Q: The target is a helix-turn-helix domain-containing protein from Chryseobacterium, with this sequence: MKVIFLDRMERFKSKDKNLYCSAAHNAIEGLILDAFSHVAKEDVNKDIQFEYLHYTNRFKVLLQRDYKEFKKVSHYANELNISSRKLTEMTEYILGKTAKQIIIEKIVDESKKLLQYSDYTISQISYELGFTNEGNYTNFLKKHTGKSPSMIRRYAVAIRS

The starting minibinder is: SRDMKKFVRLQDRTTDYLYEAFDYFGKGELKKTYRVFQELQKLLRKNAKSKIKSNRLFARYVLKAVDQMADEAKRMIQ

Modelled complex:
């Protein structure tokens, strides 16, 4: 079992925000993957459902790490040494969604968090999420939610009161 | 299957709690960090007794690490 020590994480807090976030990501996802591997080792029935869950979990881990820079299914499939078709087959079985849908939903969810809980401008959010420009970000969000970033922010403020 | 969906949900909830705790820890919010670890401990202790073997094994494994981190957070507050 990998041990996560808050004392060791302390040294990253003041140096570089990106270093802290990267270290936290690695610690958290390492623990989850180790726990999953423990479950797999203790379960003698390693049928296809378990393998599909394992790859789906690894995909979600990679997505959390890479979604700002890599938005195409092929990147994640290549990291997992499987085809894009196979990755989607696995995610559809486990989650009922294609790999592309899961990537889109991840970006939309992170966008909504920034719109709701930060004072970043729409341009700053676009940059933070790895879009080439604000126009591409706005078009993406309209396509997949039906609303502009400004509309989503306005609605979120109204609900919070 | 229903059991597979429940196991996926446990993993997702556990991951969400861990990200929340480390977000608070990065901000220096030690009491909130500890509180989130306590909520995660409640979830994992419940699932450590689950009829679903995968949930049980996962929860028992993760709980060991979360207990240690909760203890560390508590010491840092004091």
């Amino acid at each position: 079992m990998k041990v996560i020590f808050l004392d060791r994480m302390e040294r990253f807090k003041s140096k570089d925000k990106n270093l802290y976030c990267s270290a936290a990501h690695n610690a958290i996802e390492g623990l989850i993957l180790d726990a999953f591997s423990h479950v797999a080792k203790e379960d003698v029935n390693k049928d296809i459902q378990f393998e599909y869950l394992h790859y789906t979990n690894r995909f979600k881990v990679l997505l959390q790490r890479d979604y700002k820079e890599f938005k195409k299914v092929s990147h994640y499939a290549n990291e997992l040494n499987i085809s894009s078709r196979k990755l989607t087959e696995m995610t559809e079985y486990i989650l009922g969604k294609t790999a592309k849908q899961i990537i889109i939903e991840k970006i939309v969810d992170e966008s909504k968090k920034l719109l709701q809980y930060s004072d970043y401008t729409i341009s700053q959010i676009s940059y933070e999420l790895g879009f080439t420009n604000e126009g591409n970000y706005t078009n993406f969000l309209k396509k997949h939610t039906g609303k502009s970033p400004s509309m989503i922010r306005r609605y979120a403020v109204a609900i919070r009161s | 299957s229903r059991d597979m969906k429940k196991f996926v949900r446990l993993q997702d909830r556990t991951t969400d709690y861990l990200y929340e705790a480390f977000d608070y820890f990065g901000k220096g919010e030690l009491k909130k960090t500890y509180r989130v670890f306590q909520e995660l401990q409640k979830l994992l202790r419940k699932n450590a007794k689950s009829k679903i073997k995968s949930n049980r094994l996962f929860a028992r494994y993760v709980l060991k690490a979360v207990d240690q981190m909760a203890d560390e957070a508590k010491r840092m507050i004091q």

All structures and binding changes here come from computer prediction, not experiment. In round 1, what do the binder substitutions p.Asp12Gln and p.Gly26Tyr do?

A: Predicted binding is about the same, so the starting design remains the reference. Gln12 gives up Asp12's salt bridge to target Lys60. Gly26 made a backbone hydrogen bond to target Tyr20, whereas Tyr26 lies against target Lys13, Lys17 and Tyr20. The loss and gain may cancel.

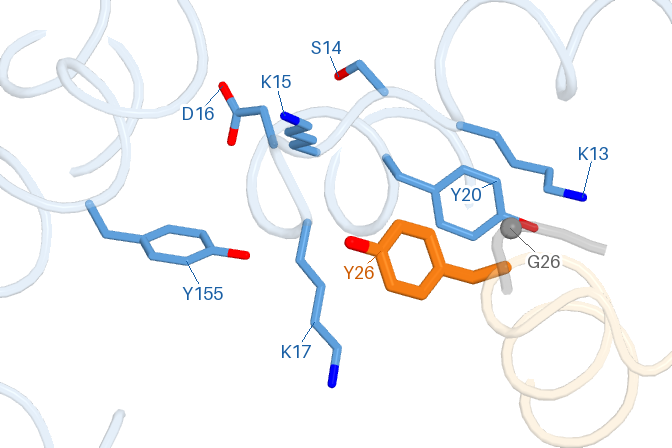
The p.Gly26Tyr site near target Lys13, Lys17 and Tyr20, with the old residue gray, the new one orange and target residues blue. These views use one predicted model apiece and draw its polar contacts as dashes; the text goes by what most predictions agree on, which may be fewer bonds.

Q: What about p.Gln11Leu and p.Glu72Asp in round 2?

A: The calculation has no real preference, and the reference stays. Leu11 trades a hydrogen bond to target Asn57 for nonpolar contact with target Phe36. The shorter Asp72 keeps Glu72's hydrogen bond to the target backbone at Leu6 but loses the one at Asp7. A new salt bridge from binder Arg75 to Asp7 may compensate.

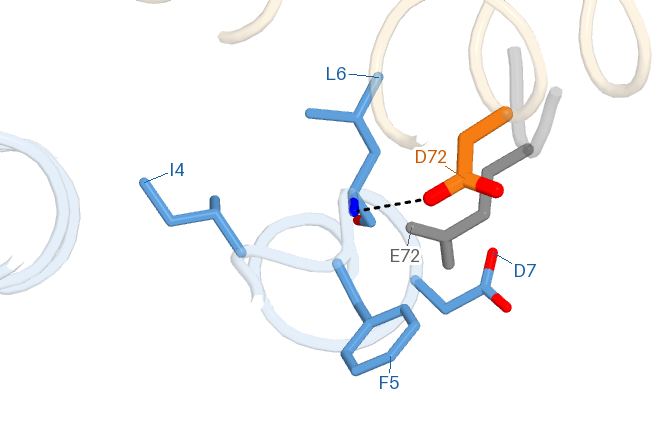
The p.Glu72Asp site beside target Phe5, Leu6 and Asp7.

Q: How does round 3 fare, with p.Phe7Tyr and p.Ser54Tyr?

A: Predicted binding is stronger, and this becomes the reference. Ser54, in the binder's third helix, only grazed target Val39. Tyr54 reaches target Val39, Phe50 and Leu53 and hydrogen-bonds to Asp43, so both ring and hydroxyl find partners. Tyr7, in the first helix, retains target Val39 and Leu53 but loses Phe36. Tyr54 looks the likelier contributor, though neither change is tested alone.

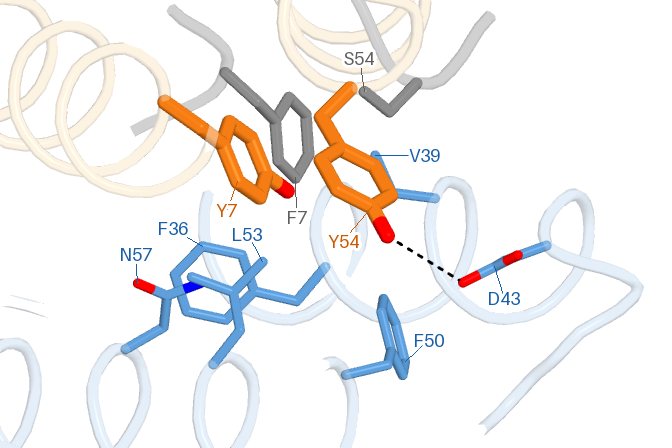
The p.Phe7Tyr and p.Ser54Tyr sites among target Val39, Asp43, Phe50 and Leu53.

Q: Round 4 brings p.Met4Phe and p.Lys5Arg. What happens?

A: The pair is disfavored by the calculation. Phe4 keeps Met4's contacts with target Gln49, Leu53 and Ile94 and adds Phe50. However, Arg5 loses Lys5's contact with target Leu95, and binder Val8 leaves target Lys60 and Leu95. A rigid ring may seat this end of the first helix less well than flexible methionine.

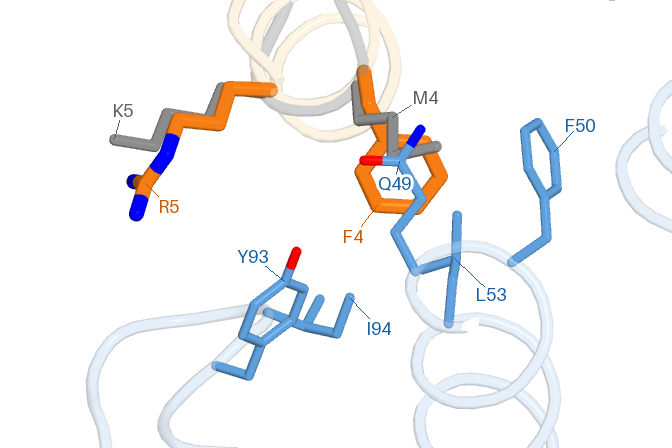
The p.Met4Phe and p.Lys5Arg sites near target Gln49, Leu53 and Ile94, with the old binder overlaid on the new pose.

Q: And p.Met4Phe, p.Lys5Arg and p.Arg75Lys together in round 5?

A: Predicted binding is weaker than the reference's. Arg5 now hydrogen-bonds to the target backbone at Tyr93 and Ile94, but Phe4 sits as before and binder Val8 loses the same contacts. Neither residue at binder position 75 holds the target steadily.

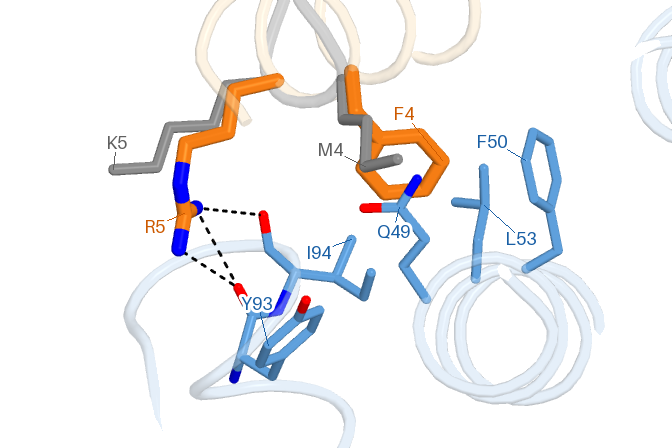
The p.Met4Phe and p.Lys5Arg sites near target Tyr93 and Ile94, with the old binder overlaid on the new pose.

Q: What comes of p.Met4Phe with p.Ala65Ile in round 6?

A: The calculation disfavors them. Ala65, in the third helix, touches target Phe5 and Leu31, while the bulkier Ile65 keeps only Leu31. Phe4 again adds target Phe50, but binder Val8 loses its partners and Asp12 its salt bridge to target Lys60.

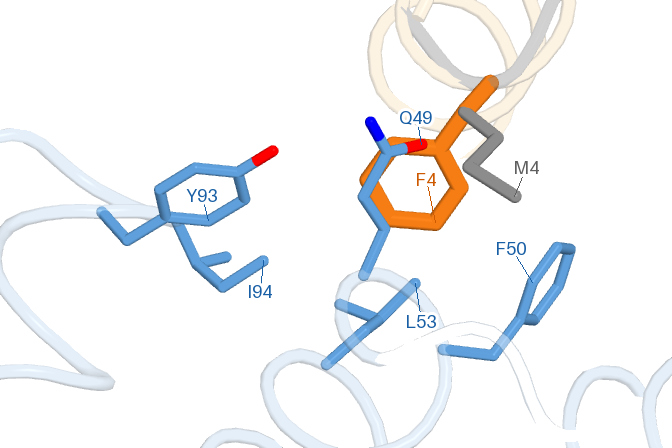
The p.Met4Phe site near target Phe50, Leu53 and Ile94, with the old binder overlaid on the new pose.

Q: Where do p.Tyr7Phe and p.Ala65Ser lead in round 7?

A: To weaker predicted binding. Phe7 regains target Phe36, but binder Tyr54 slips off target Leu53, and Ser65 loses target Phe5. A polar hydroxyl may suit that greasy spot less than alanine's methyl, although either substitution could be responsible.

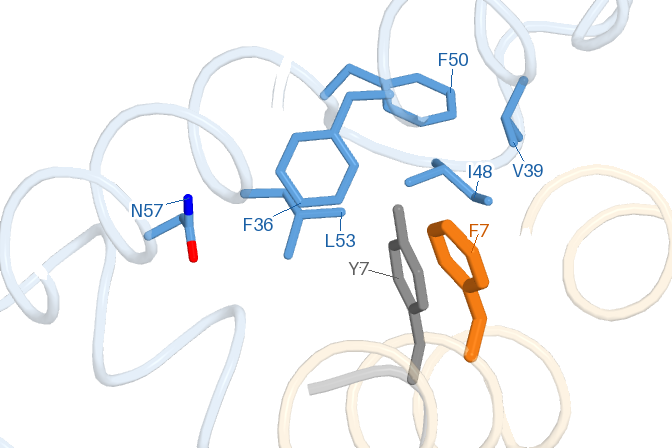
The p.Tyr7Phe site beside target Phe36, Val39 and Leu53.

Q: What is the effect of p.Gln11Pro and p.Tyr19Leu in round 8?

A: Predicted binding weakens. Pro11 loses Gln11's contacts with target Phe36 and Asn57. Tyr19 hydrogen-bonded to target His25 and touched Ile28 and Gln64, whereas Leu19 keeps only Ile28. The binder shifts, and its Met4 loses its contacts. Proline lacks the backbone NH that helices rely on, so it may distort the first helix.

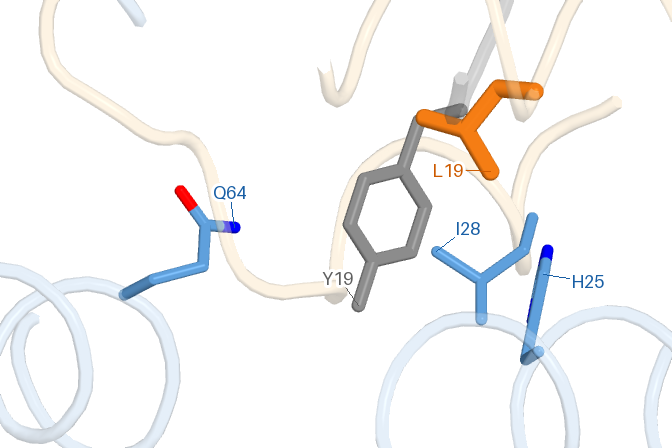
The p.Tyr19Leu site beside target His25, Ile28 and Gln64.

Q: Round 9 has p.Phe58Ile and p.Gln68Ser. How do they compare?

A: They are disfavored. Phe58 spans target Ile32, Ala35 and Phe36, while Ile58 keeps Ala35 and picks up Val39. Ser68 preserves Gln68's hydrogen bond to the backbone of target Val3 but no longer rests against it. The smaller side chains probably cover this nonpolar surface less fully.

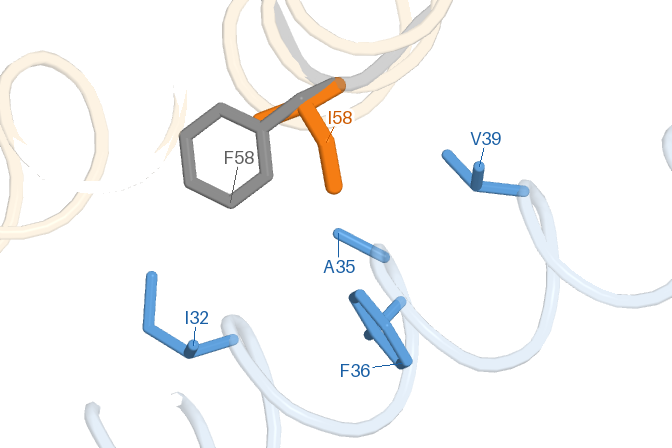
The p.Phe58Ile site beside target Ile32, Ala35, Phe36 and Val39.

Q: What about p.Val8Glu and p.Ala65Phe in round 10?

A: Predicted binding is weaker. Glu8 turns Val8's contact with target Lys60 into a salt bridge and still touches target Leu95. Phe65 meets target Phe5 and Leu31, just as alanine did. These contacts do not explain the decline.

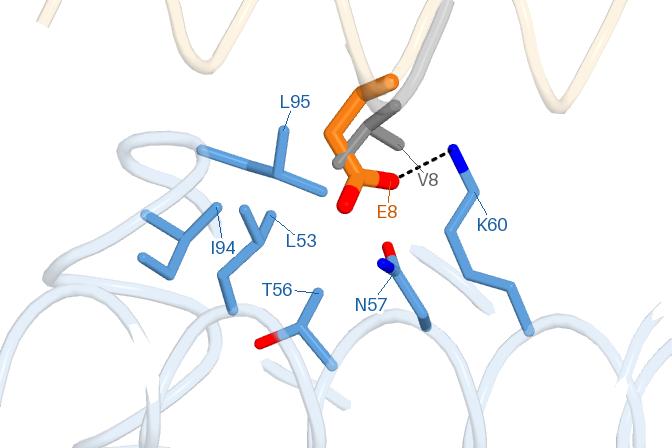
The p.Val8Glu site near target Lys60 and Leu95.

Q: How does round 11 go, with p.Thr14Ser and p.Tyr54Ser?

A: The calculation favors the reference. Ser54 forfeits the hydrogen bond to target Asp43 and the packing against Phe50 and Leu53, only brushing Val39. Binder Thr14 hardly touched target Ile32 and Ser14 has no steady partner, so losing the tyrosine is the likelier cause.

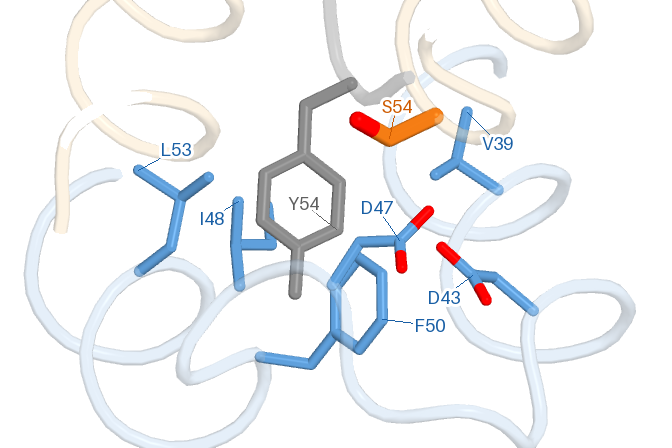
The p.Tyr54Ser site near target Val39, Asp43, Phe50 and Leu53.

Q: And p.Tyr7Phe, p.Asn47Glu and p.Tyr54Ser in round 12?

A: This combination is disfavored. Phe7 recovers target Phe36, but Ser54 again gives up the tyrosine's contacts, and binder Lys53 loses its hydrogen bond to the backbone of target Glu42. Position 47, in the second helix, has no steady partner either way. This reinforces the inference that Tyr54 matters.

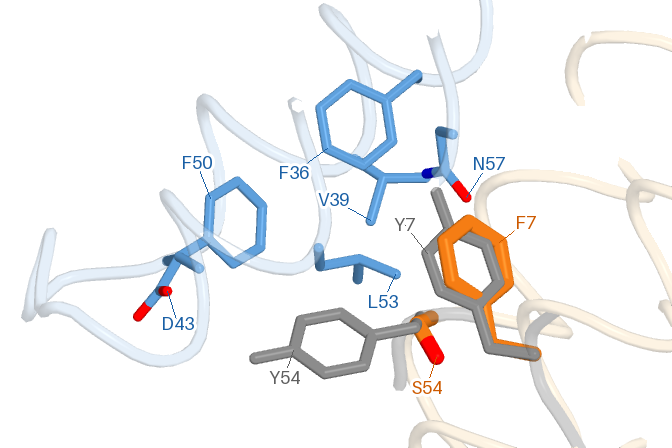
The p.Tyr7Phe and p.Tyr54Ser sites among target Phe36, Val39, Asp43 and Leu53.

Q: What do p.Met4Gln and p.Gln68Ala do in round 13?

A: They weaken predicted binding. Gln4 retains target Leu53 but loses Gln49 and Ile94, suggesting that a polar amide replaces methionine poorly here. Ala68 also cannot make Gln68's hydrogen bond to the backbone of target Val3, so the cost may be shared.

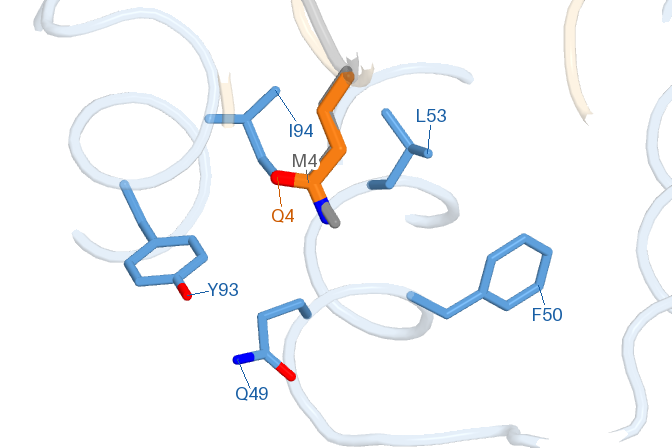
The p.Met4Gln site near target Gln49, Leu53 and Ile94.

Q: Round 14 combines p.Phe37Leu, p.Leu57Ala and p.Gln68Glu. What is the result?

A: The trio is favored by the calculation and becomes the reference. Leu37 largely withdraws from target Leu6, while Ala57 keeps Leu57's contacts with target Val39 and Glu42. Glu68 leaves target Val3 for Lys2, whose positive charge may suit it. Binder Phe58 gains target Val39 and binder Lys53 packs against Glu42, so alanine may let the third helix settle closer. No substitution can be credited alone.

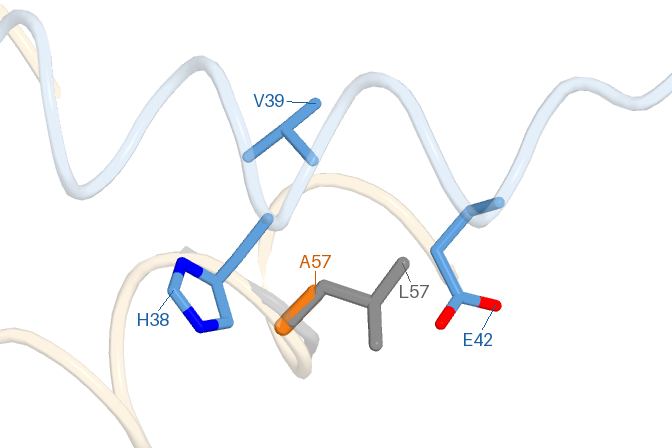
The p.Leu57Ala site beside target His38, Val39 and Glu42.

Q: How do p.Met4Phe, p.Ala57Lys and p.Ala65Ile fare in round 15?

A: Predicted binding falls below the new reference. Lys57 loses contact with target Glu42 despite their opposite charges. Phe4 and Ile65 add no partners, since Met4 already reaches target Phe50. Binder Val8 loses target Leu95, and the salt bridge from binder Asp12 to target Lys60 breaks.

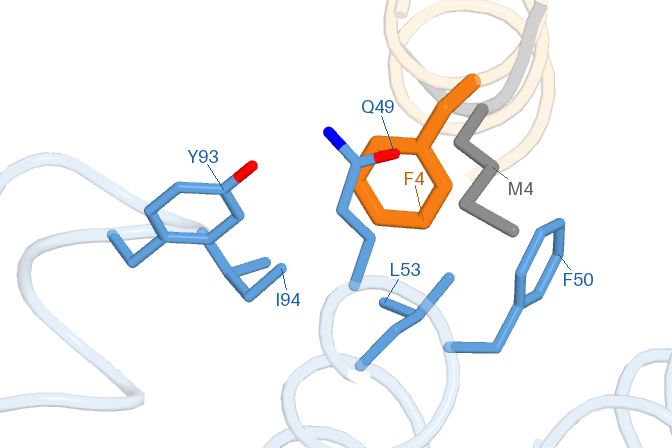
The p.Met4Phe site near target Gln49, Phe50 and Leu53, with the old binder overlaid on the new pose.

Q: What about p.Met4Phe, p.Thr15Arg and p.Gln41Arg in round 16?

A: Predicted binding is much weaker. Thr15 rested on target Gln64. Arg15 instead touches target Ile32 and forms a salt bridge with Glu29, but it also approaches the positive Lys60, and repulsion may contribute. Binder Asp16 loses its salt bridge to target Lys113. Position 41 has no steady partner, and Phe4 again coincides with binder Val8 leaving target Leu95.

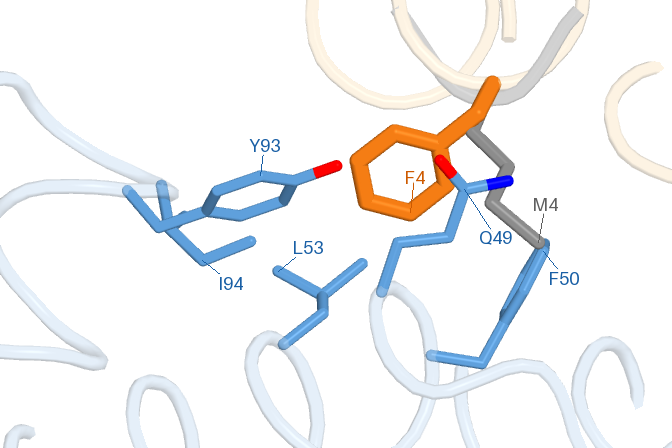
The p.Met4Phe site near target Phe50, Leu53 and Ile94, with the old binder overlaid on the new pose.

Q: Which design is best overall?

A: The round 14 design, which carries p.Phe7Tyr, p.Phe37Leu, p.Ser54Tyr, p.Leu57Ala and p.Gln68Glu. Its interface is confidently modelled, and its predicted binding is far stronger than the starting design's. Its sequence is: SRDMKKYVRLQDRTTDYLYEAFDYFGKGELKKTYRVLQELQKLLRKNAKSKIKYNRAFARYVLKAVDEMADEAKRMIQ

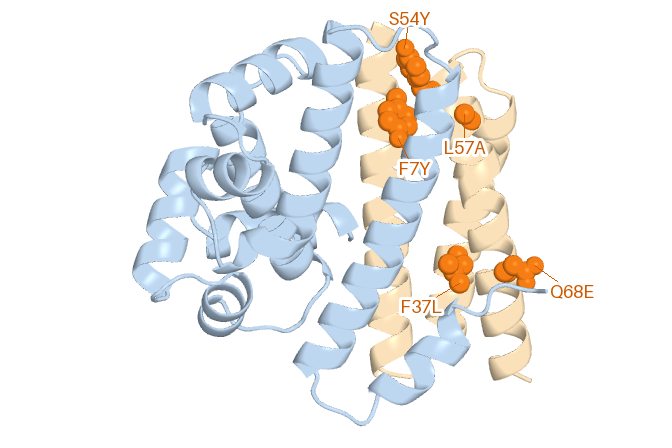
The whole final complex, with the target pale blue, the binder pale orange and side chains that differ from the start as orange spheres.

Q: What does this target want from a binder?

A: The predictions favor nonpolar coverage by the first and third helices, with polar contacts alongside. Flexible Met4 and aromatic Tyr7 cover the patch around target Leu53, while Tyr54 joins target Val39 to Asp43. Binder Tyr19, Phe22 and Phe25 supply rings around target Ile28, Met9 and Leu6, and Phe58 and Tyr61 flank target Ala35. Acidic Asp12, Asp16 and Glu68 meet target lysines, and Glu72 hydrogen-bonds to the target backbone around Leu6. Small alanines appear to suit binder positions 57 and 65.

The calculation disfavors variants with phenylalanine or glutamine at binder position 4, proline at 11, arginine at 15, smaller side chains at 19, 54 or 58, or replacements for Ala65. Because each came with other substitutions, these preferences remain inferences.